The target is a PRC-barrel domain-containing protein from Bacillaceae.

Target sequence: MRLSQLSGKELIDIERGQKLGVLGQTDLLFDEKTGLLKALIIPKSSWMGLKRREQDISIPWHHIETIGRDMIIVQNNKKD

Starting antibody Fv, numbered sequentially along the heavy (H:) and light (L:) chains, whose prefixes distinguish its residues from the target's: VH: EVQLQESGPSLVKPSQTLSLTCSVTGDSKNIDLWNWIRKFPGNKLEYMGYIYSEEYINYSPSLKSRISITRDTSKNQHYLQLNSVTSEDTATYYCASGDPSKWLVMVYWGQGTTLTVSS VL: DIVMTQSHKFMSTSVGHRVSITCKASQDVMWQVAWYQQKPGQSPKLLIYWASNRHTGVPDRFTGSGSGTDFTLTISNVQSEDLADYFCQQSLFLPPTFGGGTKLEIK

None of these binders has been made or tested, so every structure and binding effect here is a prediction.

The first variant, L:W31I in CDR-L1, is predicted to weaken binding greatly. The tryptophan lies against D13, E15, H63, V74, Q75 and N76 and hydrogen bonds to H63. Isoleucine keeps the hydrophobic character but has neither the broad ring nor a side-chain donor, which probably explains why the variant cannot be placed reliably on the target.

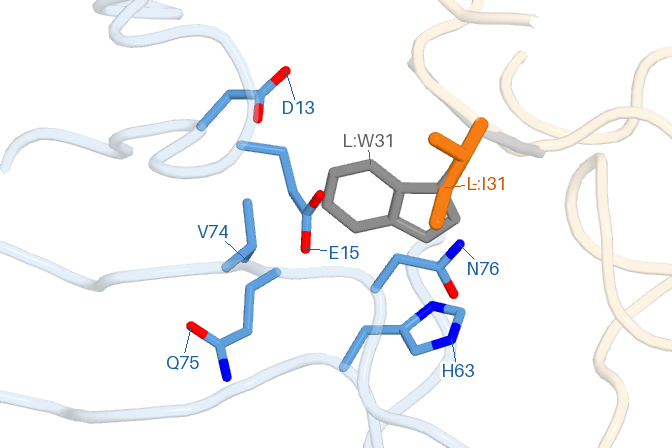
L:W31I, overlaid on the earlier pose near D13, E15, H63, V74, Q75 and N76, with the old side chain gray, the new one orange and the target blue. Only one of the repeated predictions is pictured each time, with dashes for its possible hydrogen bonds; some don't hold up in repeat predictions, and the text doesn't count them.

Pairing H:S53G with H:N58S in CDR-H2 is expected to give a weaker binder. H:S53 hydrogen bonds to E32, while H:N58 has no consistent contact. Losing the serine hydroxyl is a plausible cause, but the variant's pose is uncertain and the mutations are not separated.

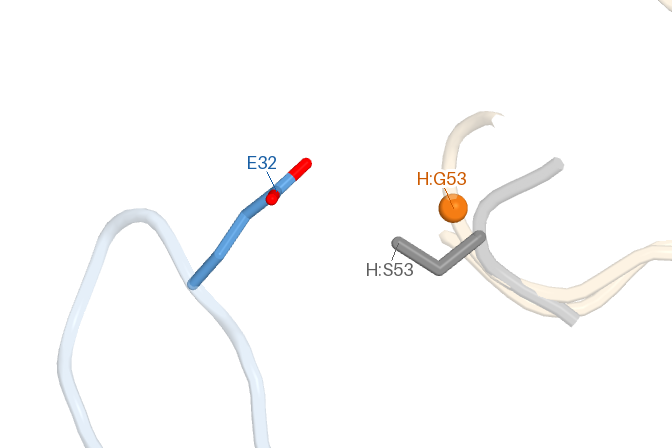
H:S53G beside E32.

With H:S53T and L:L94N, predicted binding is much weaker. Threonine retains a hydroxyl that might reach E32. In CDR-L3, L:L94 rests against D56 and S58 and makes backbone hydrogen bonds with Q55 and D56, an arrangement a polar asparagine may support poorly. No dependable pose emerges, and either mutation could be responsible.

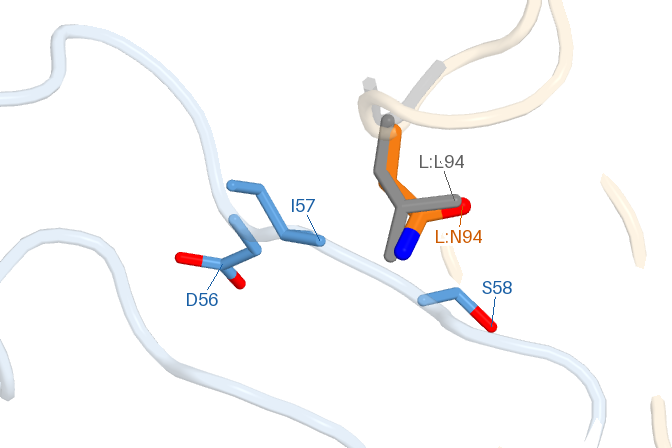
L:L94N with D56, I57 and S58.

The combination of L:M30H and L:W50L is predicted to be very harmful. L:M30 touches L20, and L:W50 in CDR-L2 covers P60, H62 and H63, with a backbone hydrogen bond involving N76. The variant puts a polar ring by a greasy target residue and removes a large aromatic surface. Both could matter, though the complex is too uncertain to tell.

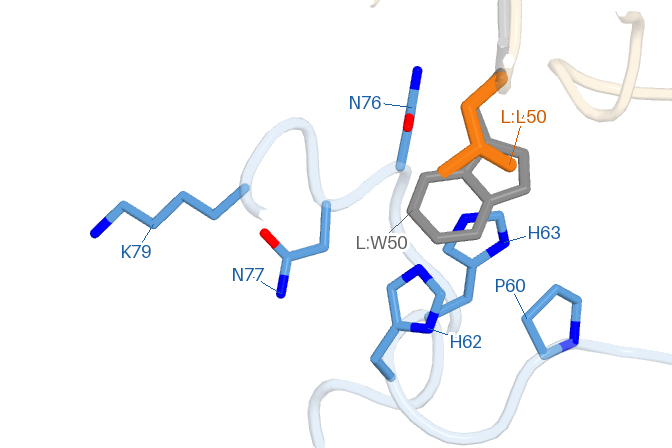
L:W50L near P60, H62, H63, N76, N77 and K79.

On its own, L:W50I is predicted to weaken binding. The pose again becomes unreliable, this time with L:M30 intact. Flat aromatic rings sit well against proline and histidine, so P60, H62 and H63 seem to want more than a small aliphatic side chain offers.

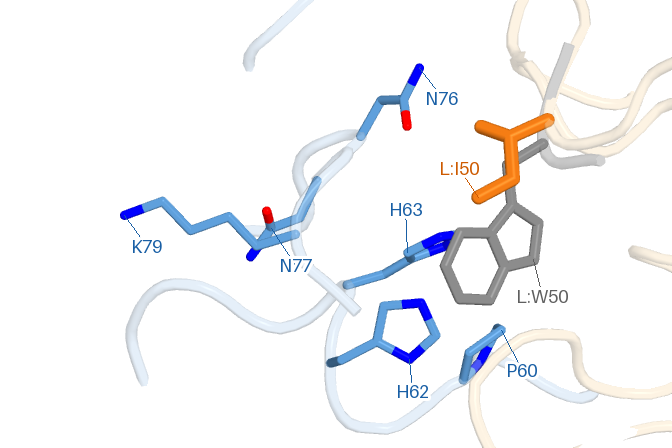
L:W50I near P60, H62, H63, N76, N77 and K79.

In CDR-H3, H:W103L with H:L104I is predicted to be harmless, with no real gain. The tryptophan contacts L29, A39 and P60 and hydrogen bonds to S58, whereas its replacement touches K38. Position H:104 goes from grazing S58 to no lasting contact. The contacts do not explain why so much can be lost so cheaply, and the starting design remains the incumbent.

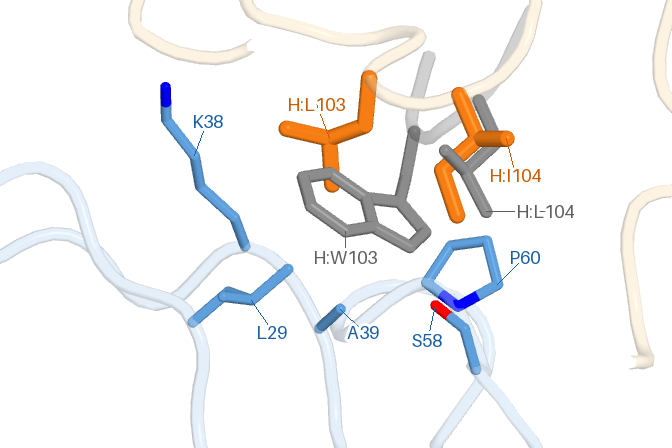
H:W103L and H:L104I with L29, K38, A39, S58 and P60.

L:L94F is predicted to destabilize the complex severely. No trustworthy pose remains to compare with the leucine's. Since this residue's backbone pairs with the target at D56, a bulky ring may fit badly enough to disturb that pairing. Hydrophobicity alone does not appear sufficient here.

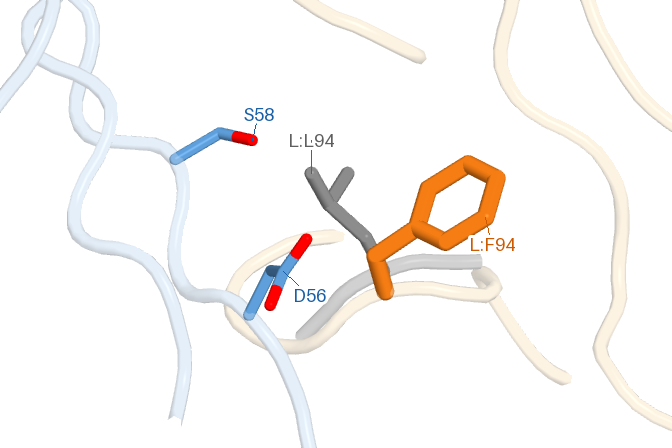
L:L94F beside D56 and S58.

H:E54S, in CDR-H2, is predicted to strengthen binding and becomes the incumbent. Neither side chain holds a steady contact, and H:W103 actually loses its contact with P60. The explanation may be electrostatic: this loop faces the acidic D31 and E32, so removing a negative charge could ease repulsion.

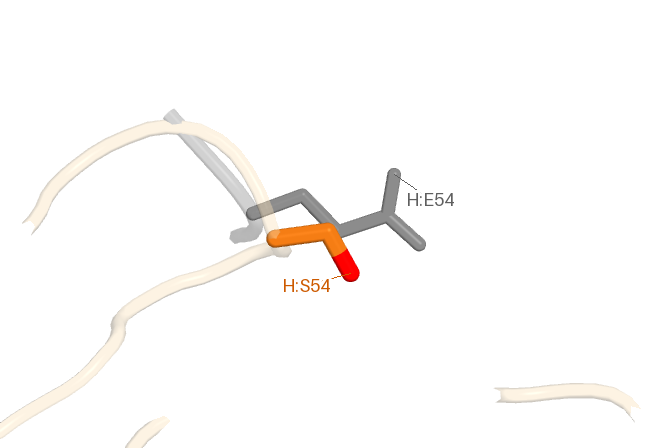
H:E54S, with no target residue close enough to be drawn.

Adding L:L92F in CDR-L3 is expected to make a much stronger binder, and it is carried forward. Leucine touches I57 and pairs its backbone with S58. Phenylalanine keeps both interactions and also reaches I59, while neighboring L:S91 gains a backbone hydrogen bond with S58. The larger ring probably covers the hydrophobic side of this target strand more fully.

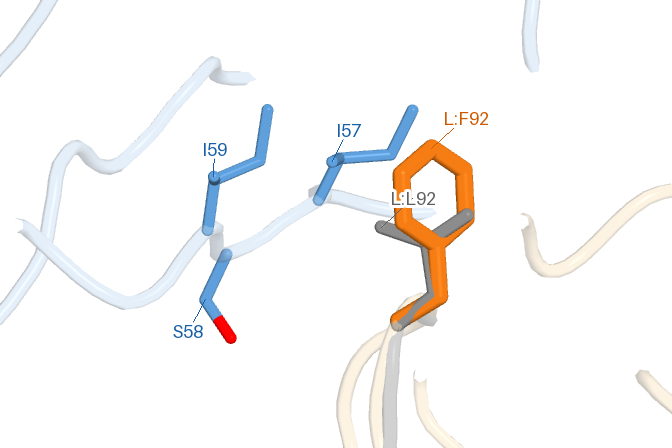
L:L92F with I57, S58 and I59.

After H:Y52R, predicted binding is far weaker. This CDR-H2 tyrosine leans on L29 and K38 and hydrogen bonds to the backbone of F30, and the arginine variant has no well-defined pose. Although acidic residues are nearby, a flexible positive side chain probably suits L29 and K38 less than an aromatic ring does.

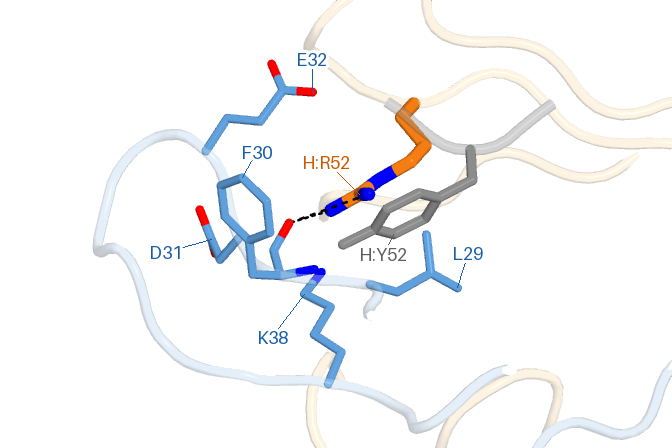
H:Y52R among L29, F30, D31, E32 and K38.

Together, H:S54V and L:P95R are predicted to weaken binding sharply. H:S54 only brushes E32, and valine makes no stable contact. In CDR-L3, arginine turns the proline's marginal contact with Q55 into packing and a backbone hydrogen bond, and L:L94 reaches I41. However, the hydrogen bonds from H:Y52 to F30 and L:S91 to S58 disappear, as does the contact between H:Y56 and L29. Those losses may outweigh the local gains, though neither mutation can be singled out.

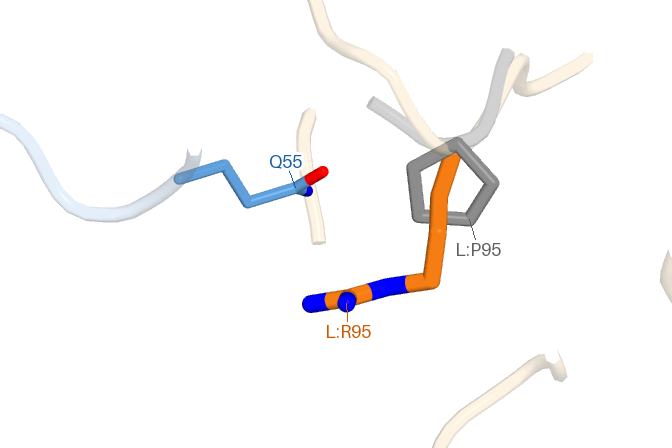
L:P95R beside Q55.

L:W31T is expected to be a much weaker binder. Threonine can hydrogen bond, but it is probably too short to replace the tryptophan's bond to H63 or span the surface from D13 to N76. As with isoleucine, the pose is uncertain, suggesting that the ring's size and shape matter.

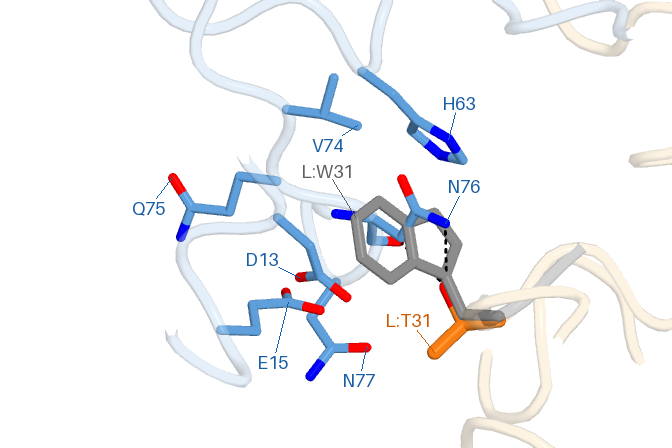
L:W31T near D13, E15, H63, V74, Q75, N76 and N77.

H:S101R with L:Y49P is predicted to stabilize the complex, and both join the incumbent. In CDR-H3, the serine's contact with K79 gives way to an arginine lying against H62. In the light-chain framework, tyrosine skims K79, while proline has no persistent contact. Elsewhere L:M30 gains V74, and backbone hydrogen bonds between H:K29 and K33 and between L:S91 and S58 are lost. A small shift in the fit may contribute, but this variant cannot divide the credit.

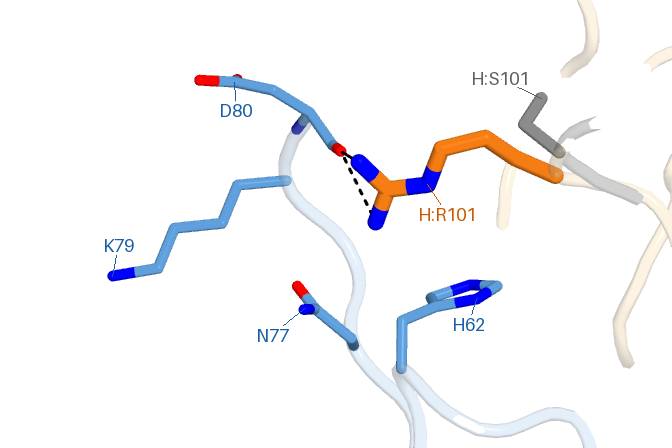
H:S101R with H62, N77, K79 and D80.

With H:Y52F and H:K102L, predicted binding is essentially unchanged, so the incumbent stays. Phenylalanine gives up the hydrogen bond to F30 but contacts L29, F30 and K38, and H:W103 regains P60. Position H:102 in CDR-H3 makes no regular contact either way. Set beside H:Y52R, this suggests that the ring matters more than its hydroxyl.

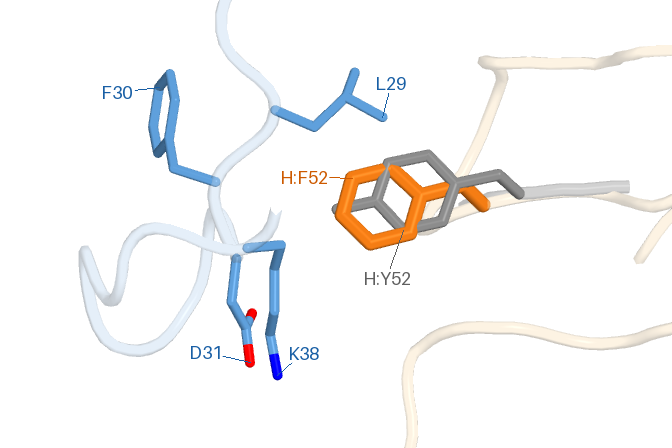
H:Y52F with L29, F30, D31 and K38.

Combining H:R101S with H:K102L is predicted to be very harmful. Serine barely reaches H62, where arginine made solid contact, and H:102 still has no steady partner. The variant also strips two adjacent positive charges from a loop near D80. Either change in chemistry might contribute.

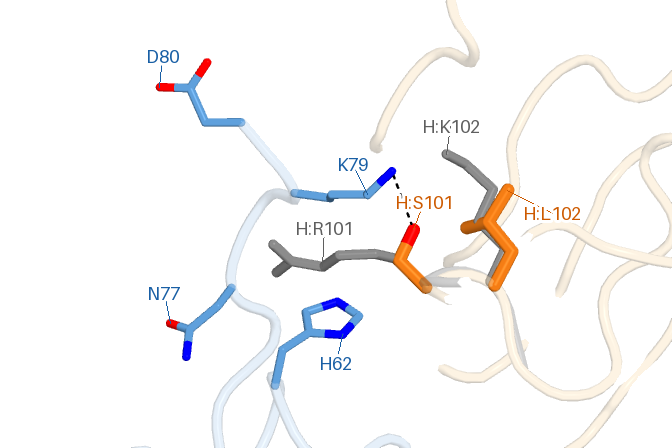
H:R101S and H:K102L near H62, N77, K79 and D80.

H:Y52F with H:R101S leaves predicted binding about the same and is not adopted. Serine only glances off H62 and D80, while phenylalanine again meets L29, F30 and K38 and H:W103 recovers P60. The arginine is therefore dispensable in this setting. Perhaps the retained H:K102 or the phenylalanine compensates, but these pairs cannot show which.

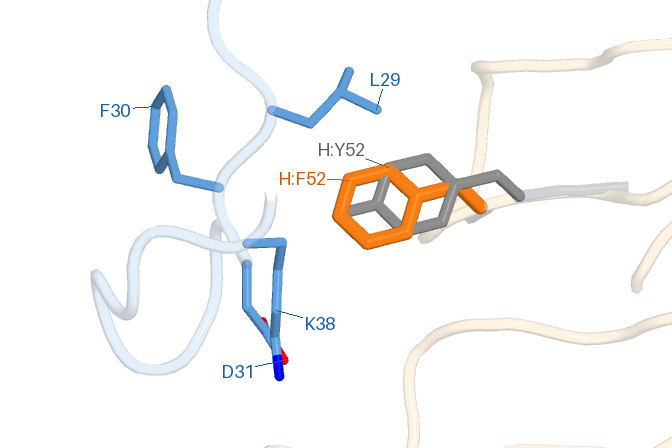
H:Y52F beside L29, F30, D31 and K38.

The reversion L:P49Y is predicted to weaken binding. Tyrosine hydrogen bonds to D80, and the backbone bonds from H:K29 to K33 and L:S91 to S58 return, so the contacts do not account for the decline. This single mutation does show that proline is favored while H:R101 is present, possibly through its effect on nearby loop shape.

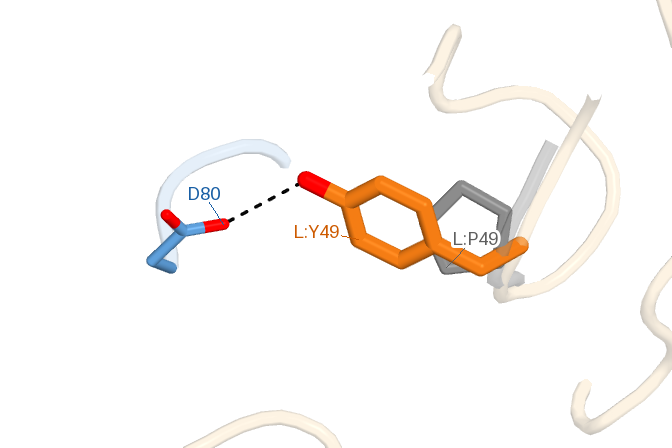
L:P49Y beside D80.

The best design carries H:E54S, H:S101R, L:Y49P and L:L92F. It is expected to be a much stronger binder than the start, and its interface is modelled with confidence.

Final sequence: VH: EVQLQESGPSLVKPSQTLSLTCSVTGDSKNIDLWNWIRKFPGNKLEYMGYIYSSEYINYSPSLKSRISITRDTSKNQHYLQLNSVTSEDTATYYCASGDPRKWLVMVYWGQGTTLTVSS VL: DIVMTQSHKFMSTSVGHRVSITCKASQDVMWQVAWYQQKPGQSPKLLIPWASNRHTGVPDRFTGSGSGTDFTLTISNVQSEDLADYFCQQSFFLPPTFGGGTKLEIK

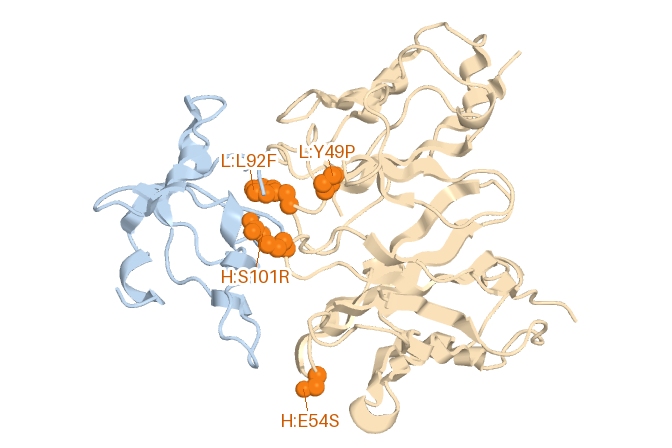
The final complex, with the target pale blue, the binder pale orange and side chains that differ from the start as orange spheres.

The predictions favor large aromatics at selected positions: tryptophan at L:31 across the patch around H63 and V74, tryptophan at L:50 over P60, H62 and H63, phenylalanine at L:92 against I57 and I59, and tyrosine or phenylalanine at H:52 against L29. CDR-L3 pairs its backbone with D56 and S58, and there leucine is preferred at L:94. The salt bridges from H:D32 to K38 and L:D28 to R16 persist but are never probed.

Around that core, the predictions favor serine over glutamate at H:54 and proline at L:49 alongside arginine at H:101, though the arginine's value depends on context. Keeping H:S53 for E32 is prudent, although it is only changed in pairs. They argue against small side chains at L:31 or L:50, phenylalanine at L:94, arginine at H:52, and removing both positive charges at H:101 and H:102.